Side-chain swaps in a minibinder against a PRELI/MSF1 domain

Target, a bilaterian PRELI/MSF1 domain-containing protein: MVVSVDIIHVFKYPIHLVVNTHFMKYPTEKEKFVLKVETIERHIDWTKGIDYRRRLAFCQNVIPRIMRKFSFLNEKEFLLEEEAWLNLHNNSLKIKSRNITWANYAQMCEESKFVPSEDNPNWTKFEQHGQVSIINFGPFSQVLEIFAGKFLLKGAHKALSIMEELLYEKSTSRDT

Starting binder, 64 residues: MDLDEIFEKIFEYRDDDGTVIRVRIEWTAREILRSLFADDDDEEALPSNVIAFLLLRYFFGSFN

Co-folded model of the target and the binder:
């Protein structure tokens, strides 16, 4: 089973603010699931004008204790990896993300782009393609399918709203 | 029956500001048939469903 998520959105904010907000988003009260994000590698290629970062997101393991009797579910934290390429010439940002924890059971990958909008250079176009592949699909997955489709749609919309709230807060603080 | 035939469901949000969110869930005919006749004692199937639930929960914008 493969679940794909595609997003197109325009943030009505300049790309330097949107990119900075993305890197500073966590930890936040708006989403307690992500405990912390650590940059584990960073280098700047001055010849190509690329600021590369590799980050780990440490997420709360919310598996019920009874299910943790399976040894592979007994992880302290769930790890996600993000790679980010910031183009210093045009301020565009490319992101690739994947799960580290439980990659043997389900594989998540995501690619995202933030670019200056063609319609207004003071706005930012966001594009994302994410995919989850489930290796061993069981008989309860029909219920998961219906719930997941609508629930993922709401979750993606909520994620955009969190970014809009953070951007609004930053823009309002500067408009004193 | 082509066991490689793709079955899908699509969920979509659009607004007047040009925001598009699309969720696609895809199965092969092979996967549907295997799911219908899966043994209830398949231990790999149960853990994979739990992990899938958690990955879907993480997609609620927890990281992105």
């Amino acid at each position: 089973m493969v679940v794909s998520v595609d997003i197109i959105h325009v943030f009505k904010y300049p790309i330097h603010l949107v990119v900075n907000t993305h890197f500073m988003k966590y930890p936040t009260e708006k989403e307690k699931f992500v405990l912390k994000v650590e940059t584990i590698e960073r280098h700047i290629d001055w010849t190509k004008g690329i600021d590369y970062r590799r980050r780990l997101a440490f997420c709360q393991n919310v598996i019920p204790r009874i299910m943790r009797k399976f040894s592979f579910l007994n992880e302290k934290e769930f790890l996600l990896e993000e790679e980010a390429w910031l183009n210093l010439h045009n301020n565009s940002l490319k992101i690739k993300s994947r799960n580290i924890t439980w990659a043997n059971y389900a594989q998540m990958c995501e690619e995202s782009k933030f670019v200056p909008s063609e319609d207004n250079p003071n706005w930012t176009k966001f594009e994302q393609h994410g995919q989850v592949s489930i290796i061993n699909f069981g008989p309860f997955s029909q219920v998961l399918e219906i719930f997941a489709g609508k629930f993922l749609l709401k979750g993606a919309h909520k994620a955009l709203s969190i970014m809009e709230e953070l951007l609004y807060e930053k823009s309002t603080s500067r408009d004193t | 029956m082509d066991l490689d035939e793709i079955f899908e469901k699509i969920f979509e949000y659009r607004d007047d500001d040009g925001t598009v969110i699309r969720v696609r869930i895809e199965w092969t005919a092979r996967e549907i048939l295997r799911s219908l006749f899966a043994d209830d004692d398949d231990e790999e199937a149960l853990p994979s469903n739990v992990i899938a639930f958690l990955l879907l929960r993480y997609f609620f914008g927890s990281f992105n």

The binder's second strand pairs with the target's sheet along Val2 to Ile8. Its second helix lies among hydrophobic target residues, including Phe78, Trp102 and Met108, and its tail reaches target Lys25 and Tyr26. All structures and binding changes here are a model's predictions, not measurements.

Each round edits the parent, the best design so far. Swapped residues belong to the binder, and the partners they touch belong to the target.

Round 1. Arg22→Ile + Ser35→Arg + Leu46→Phe. Arg22 pairs through its backbone with target Asp6, Ser35 grazes Gly138 and Pro139, and Leu46 rests on Met67. Predicted binding is essentially unchanged, so the parent stays. Ile22 and Phe46 keep the old contacts. Arg35 adds a salt bridge to target Glu145, perhaps offset by other packing lost there.

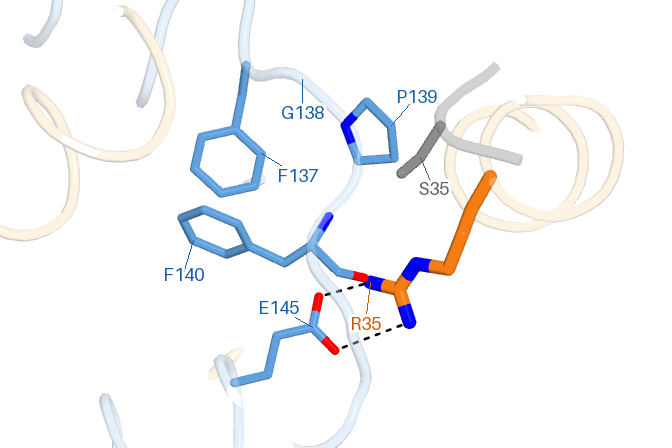
Ser35→Arg near target Phe140 and Glu145, with the old side chain gray, the new one orange and target residues blue. In every panel, a dashed line is a polar contact in that particular model; only those that persist from model to model count as bonds in the text.

Round 2. Ala45→Val + Asn64→Gln. Ala45 brushes target Asn136 and Gly138, while the terminal Asn64 makes a backbone hydrogen bond to Lys25. The calculation has no real preference, and the parent stays. Val45 packs on Gly138 and the longer Gln64 hydrogen-bonds to Gln128, additions that seem to count for little.

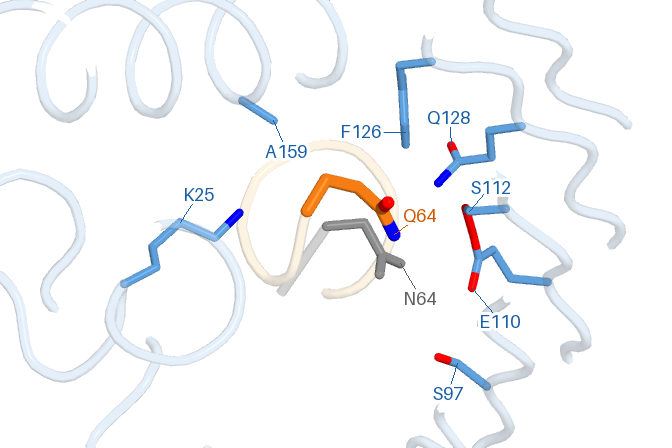
Asn64→Gln near target Lys25 and Gln128.

Round 3. Trp27→Met + Phe60→Trp. Trp27, on the pairing strand, lies against target Met1 and Glu145; Phe60, on the second helix, hardly reaches Gly155. The modelled interaction holds steady, and neither swap is kept. Met27 touches Met1 and Phe137, and Trp60 reaches Val5 and Gly130. Extra bulk at 60 may compensate for less at 27.

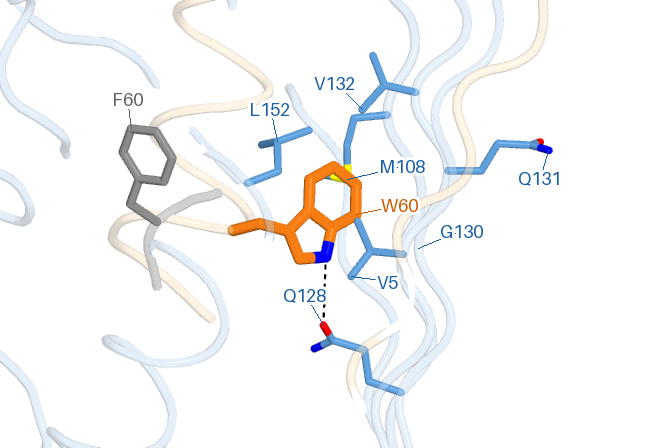
Trp27's companion swap, Phe60→Trp, near target Val5 and Gly130.

Round 4. Asp42→Phe + Ser62→Leu. Asp42, in a loop, skims target Asn136. Ser62 hydrogen-bonds to target Glu31 and, through its backbone, to Tyr26. No change in affinity is expected, so the parent remains. Phe42 finds Pro139 and Phe140, while Leu62 gives up Glu31 to pack on Tyr26, possibly an even trade of polar for hydrophobic contact.

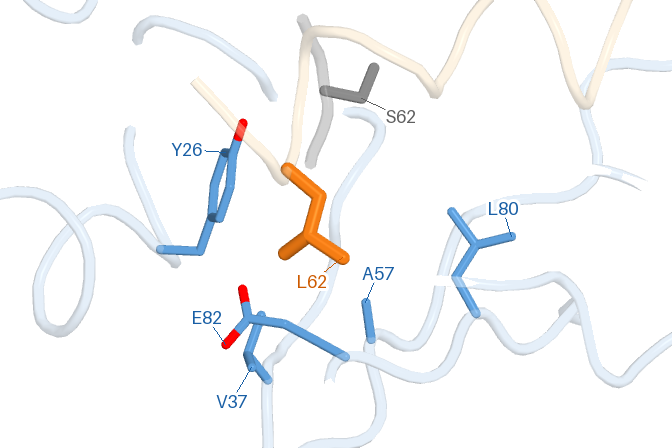
Ser62→Leu near target Tyr26, with the old binder superposed on the new pose.

Round 5. Glu44→Met + Leu56→Gln. Both sit on the second helix, Glu44 just touching target Asn136 and Leu56 packing on Val3 and Leu152. Predicted binding is about level, and the pair is dropped. Met44 has no stable partner, and Gln56 lies on Phe151. The binder shifts, which may accommodate the polar amide.

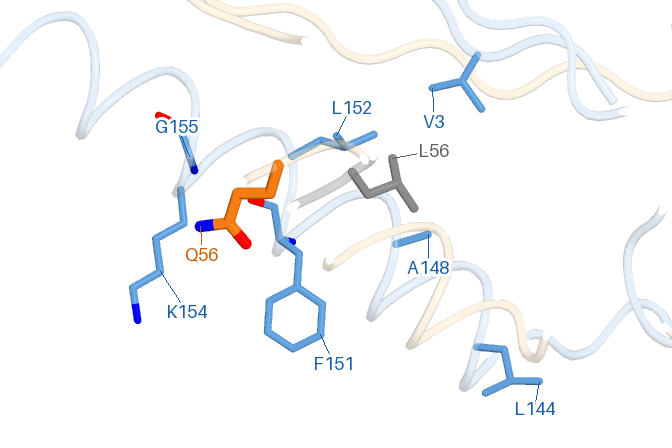
Leu56→Gln near target Val3, Phe151 and Leu152.

Round 6. Glu26→Ile + Ser48→Glu + Phe60→Leu. Glu26 pairs with the backbone of target Val2, Ser48 sits against Asn136, and Phe60 grazes Gly155. The variant is predicted to bind much like the parent, which stays. Ile26 adds packing on Val2 and Leu60 meets Val5 and Leu152, but Glu48 largely loses Asn136. The effects may cancel.

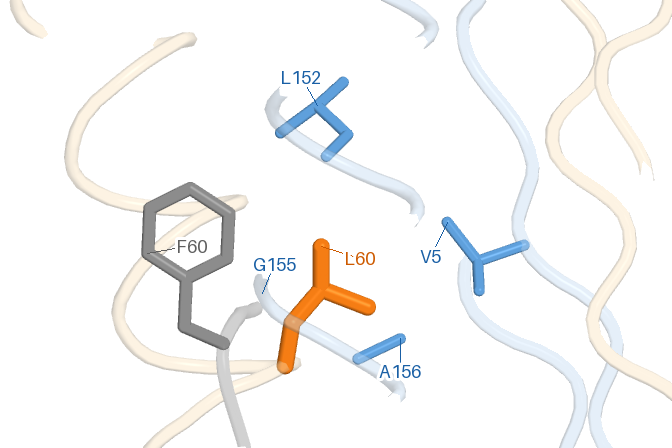
Phe60→Leu near target Val5 and Leu152, with the old binder superposed on the new pose.

Round 7. Pro47→Ala + Ile51→Val + Phe63→Tyr. Pro47 touches target Phe72, and Ile51 nestles among Phe72, Leu73, Trp102 and Tyr105. Phe63 packs on Ala57 and Leu80, its backbone bonded to Tyr26. The modelled interaction gets stronger, and this becomes the parent. Ala47 adds Tyr105, Val51 sits against Trp102, Tyr105 and Ala106, and Tyr63 gains a hydrogen bond to Glu82. Smaller side chains may seat the helix better, and the hydroxyl may help, but no swap is isolated.

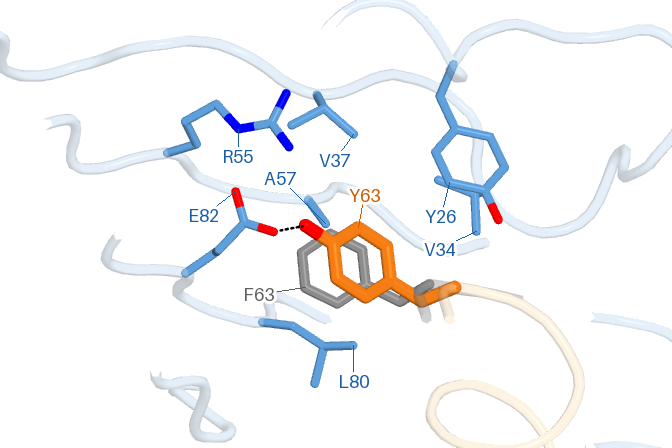
Phe63→Tyr near target Tyr26, Leu80 and Glu82.

Round 8. Phe11→Leu + Ile21→Met + Arg34→Leu. Phe11 covers target Gly149, Lys150 and Leu153; Ile21 lies between Ile7 and the helix bearing Leu153; Arg34 hydrogen-bonds to the backbone of Phe137. Predicted affinity scarcely moves, leaving the parent in place. Leu11 keeps only Gly149, Met21 loses Leu153, and Leu34 has no lasting contact. Gains elsewhere, including binder Ile25 on target Glu145, may compensate.

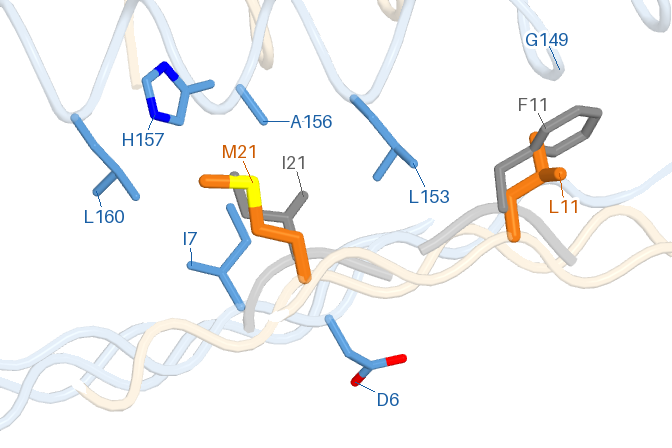
Ile21→Met and Phe11→Leu near target Ile7, Gly149 and Leu153.

Round 9. Phe11→Tyr + Tyr58→Phe + Ser62→Gly. Phe11 lies on target Gly149, Lys150 and Leu153, Tyr58 on Phe33 and Val62, and Ser62 bonds to Tyr26 and Glu31. The calculation rates this alongside the parent, and nothing is kept. Both rings retain their partners, Phe58 adds Phe78, and Gly62 holds only the backbone bond. The hydroxyls at 58 and 62 appear dispensable.

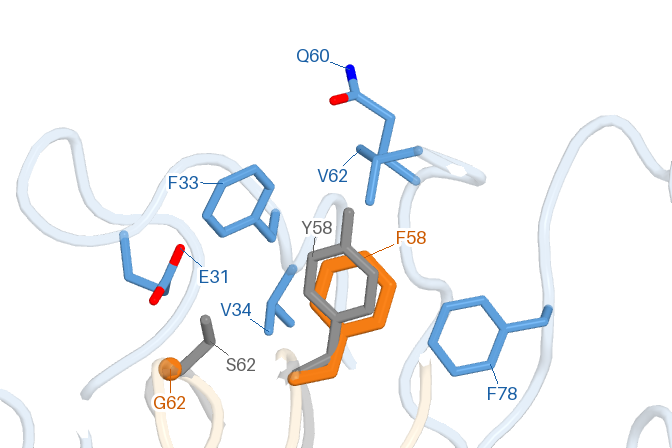
Tyr58→Phe and Ser62→Gly near target Glu31, Phe33 and Phe78.

Round 10. Arg22→Lys + Ser62→Asn. Arg22 pairs with target Asp6, and Ser62 bonds to Tyr26 and Glu31. Predicted binding is unchanged, as is the parent. Asn62 packs on Glu31 and Phe33. The bonds to Asp6 and Tyr26 both survive, presumably because they use the binder's backbone.

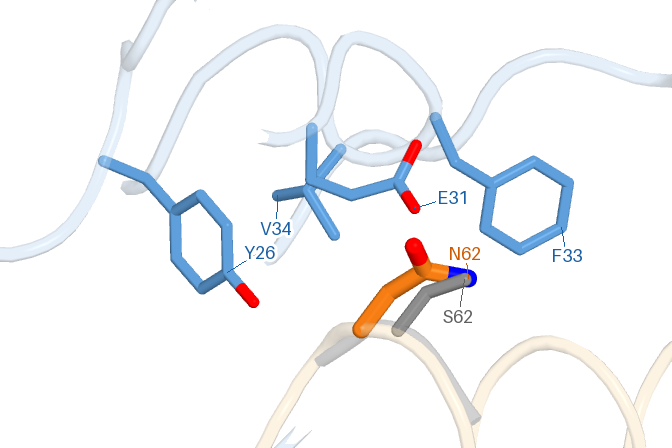
Ser62→Asn near target Tyr26, Glu31 and Phe33.

Round 11. Asp17→Ser + Ser62→Pro + Tyr63→Asp. Asp17 forms a salt bridge with target Lys12, Ser62 bonds to Tyr26 and Glu31, and Tyr63 spans Tyr26, Val34, Ala57, Leu80 and Glu82. The modelled interaction is about as strong as before, so the parent stays. Ser17 loses its partner, Pro62 moves to Phe151 and Gly155, and Asp63 barely meets the target. The contacts do not explain why this costs so little.

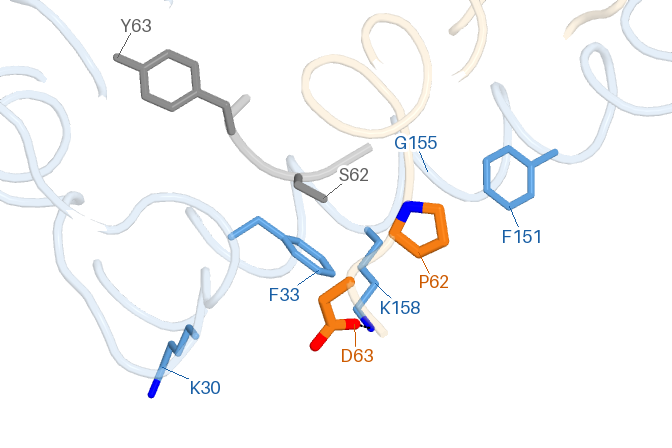
Tyr63→Asp and Ser62→Pro near target Phe33, Phe151 and Gly155, with the old binder superposed on the new pose.

Round 12. Asn49→Ser + Leu56→Arg. Asn49 lightly touches target Ile134, Phe137 and Gly138, while Leu56 packs on Val3, Val132 and Leu152. The pair is neither favored nor disfavored by the calculation, and is dropped. Ser49 remains loosely engaged, and Arg56 hydrogen-bonds to the backbone of Ile146. As with Gln56, a flexible polar side chain seems able to find other partners.

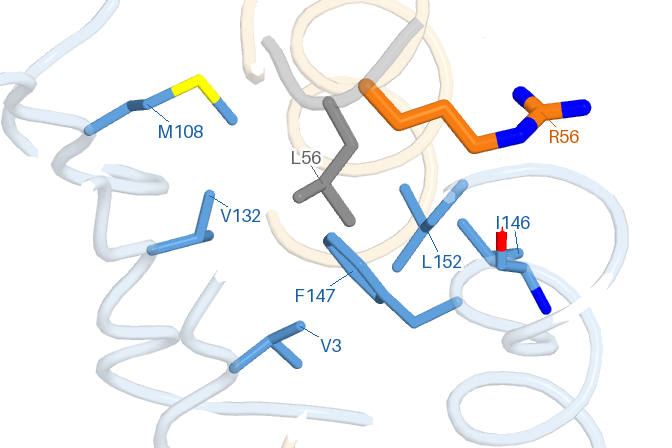
Leu56→Arg near target Val3, Ile146 and Leu152.

Round 13. Val20→Ile + Trp27→Lys. On the pairing strand, Val20 bonds to the backbone of target Ile8, and Trp27 now rests on Met1 and Phe137. This design is predicted to bind better and becomes the parent. Ile20 preserves the pairing, while Lys27 keeps Met1 and forms a salt bridge with Glu145. That charge, which Met27 lacked, is a plausible cause, though Ile20 may contribute.

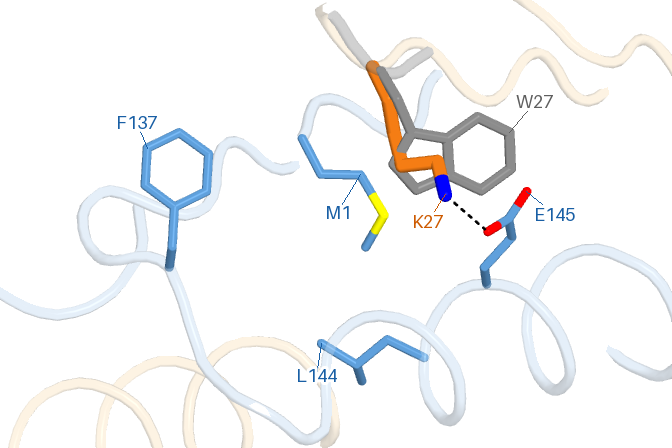
Trp27→Lys near target Met1 and Glu145.

Round 14. Phe11→Tyr + Ala38→Gly + Leu46→Ile. In this parent, Phe11 touches target Gly149, Ala38 packs on Pro139 from a loop, and Leu46 meets Phe70 and Phe140. Predicted binding is improved, and all three swaps carry forward. Tyr11 adds Leu153, Gly38 eases off Pro139, and Ile46 keeps Phe70. Binder Arg34 regains its bond to target Phe137, perhaps helped by a more flexible loop. Tyr11 came with no gain in round 9, so it cannot simply take the credit.

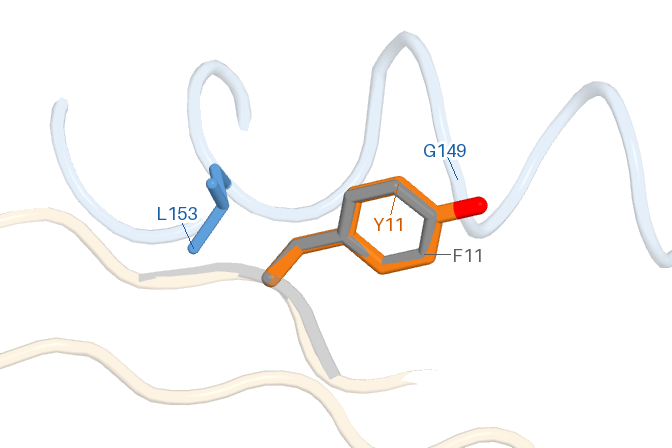
Phe11→Tyr near target Gly149 and Leu153.

Round 15. Arg34→Met + Ala45→Gln + Asn64→Thr. Arg34 bonds to the backbone of target Phe137 and packs on Gly138, Ala45 touches Asn136, and Asn64 now only brushes Lys25, Gln128 and their neighbours. The swaps are expected to reduce affinity and are discarded. Met34 just grazes Pro139, Gln45 keeps Asn136, and Thr64 bonds to Glu110. Binder Asp41, Ser48 and Asn49 also lose contacts around the target's Asn136 to Ser141 stretch. That wider loosening may matter more than Arg34 alone, whose loss was tolerated in round 8.

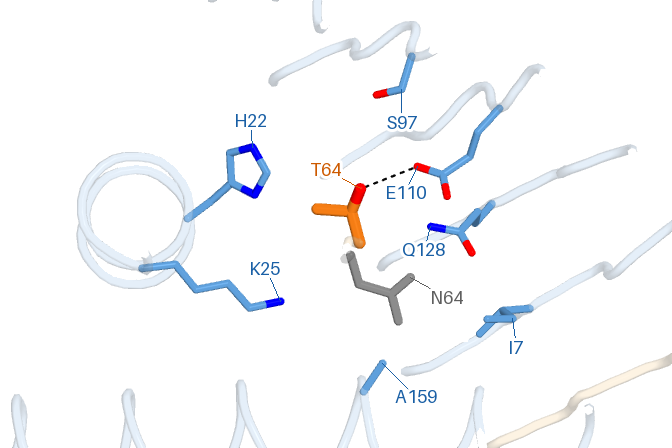
Asn64→Thr near target Glu110 and Gln128.

Round 16. Leu55→Ser + Arg57→Phe. On the second helix, Leu55 fits among target Asn99, Ala106, Met108 and Val132, and Arg57 lies on Phe33. The modelled interaction gets weaker, so the parent stays. Ser55 retains only Met108, whereas Phe57 keeps Phe33 and adds Val62. A small polar residue leaving a largely hydrophobic pocket underfilled is the likelier cause.

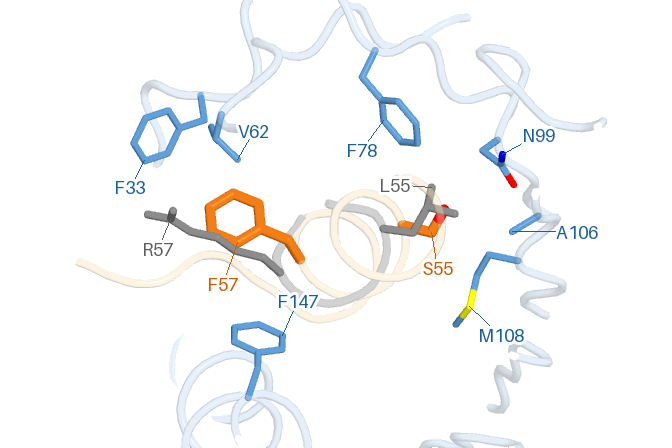
Leu55→Ser and Arg57→Phe near target Phe33, Ala106 and Met108.

Round 17. Tyr11→Phe + Gly38→Ala + Tyr63→Phe. Tyr11 packs on target Gly149 and Leu153, Gly38 skims Pro139, and Tyr63 now packs only on Ala57. These reversions are disfavored by the calculation and are not kept. Phe11 has the same partners, Ala38 presses on Gly138, and Phe63 scarcely touches Lys25 and Tyr26. Binder Arg34 and Ser35 lose hydrogen bonds to target Phe137 and Gln142. This fits a role for glycine at 38, although the swaps cannot be separated.

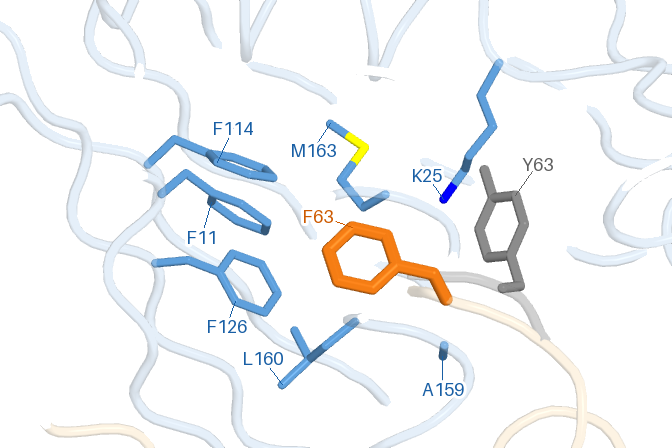
Tyr63→Phe near target Lys25, Phe126 and Leu160.

The best design comes from round 14 and carries Phe11→Tyr + Val20→Ile + Trp27→Lys + Ala38→Gly + Leu46→Ile + Pro47→Ala + Ile51→Val + Phe63→Tyr. It is predicted to bind far better than the start, with a confidently modelled interface.

Final binder: MDLDEIFEKIYEYRDDDGTIIRVRIEKTAREILRSLFGDDDDEEAIASNVVAFLLLRYFFGSYN

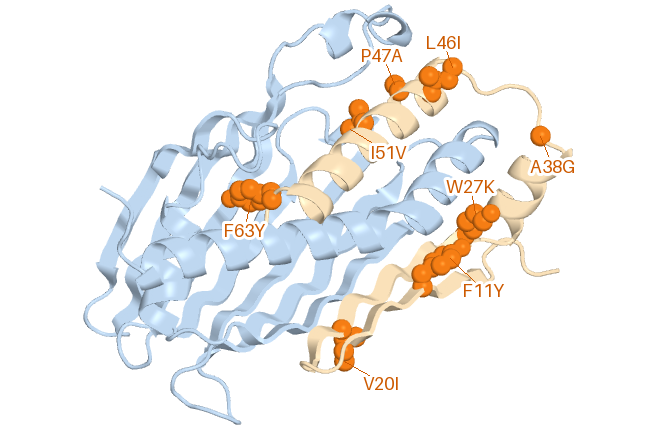
The final complex, with the target pale blue, the binder pale orange and side chains that differ from the start as orange spheres.

The predictions favor a binder whose residues 20 to 26 pair with the target's strand, with hydrophobic Ile21, Val23 and Ile25 packing against the adjacent target helix. They also favor lysine at binder position 27, facing target Glu145. On the second helix, the preferred design puts small Ala47 and Val51 against target Tyr105, and larger Leu54, Leu55, Tyr58 and Phe59 against the surface formed by target Phe78, Trp102 and Met108.

Binder Arg34, Ser48 and Asn49 supply hydrogen bonds along target Asn136 to Ser141, with glycine favored nearby at binder position 38. Tyrosines at binder positions 11 and 63 belong to favored combinations, but their individual value is uncertain. Binder positions 22, 56 and 62 tolerate varied side chains. The predictions argue against a small polar residue at 55 and against combinations that loosen the hold on the target's loop around Phe137, though these lessons all rest on swaps made together.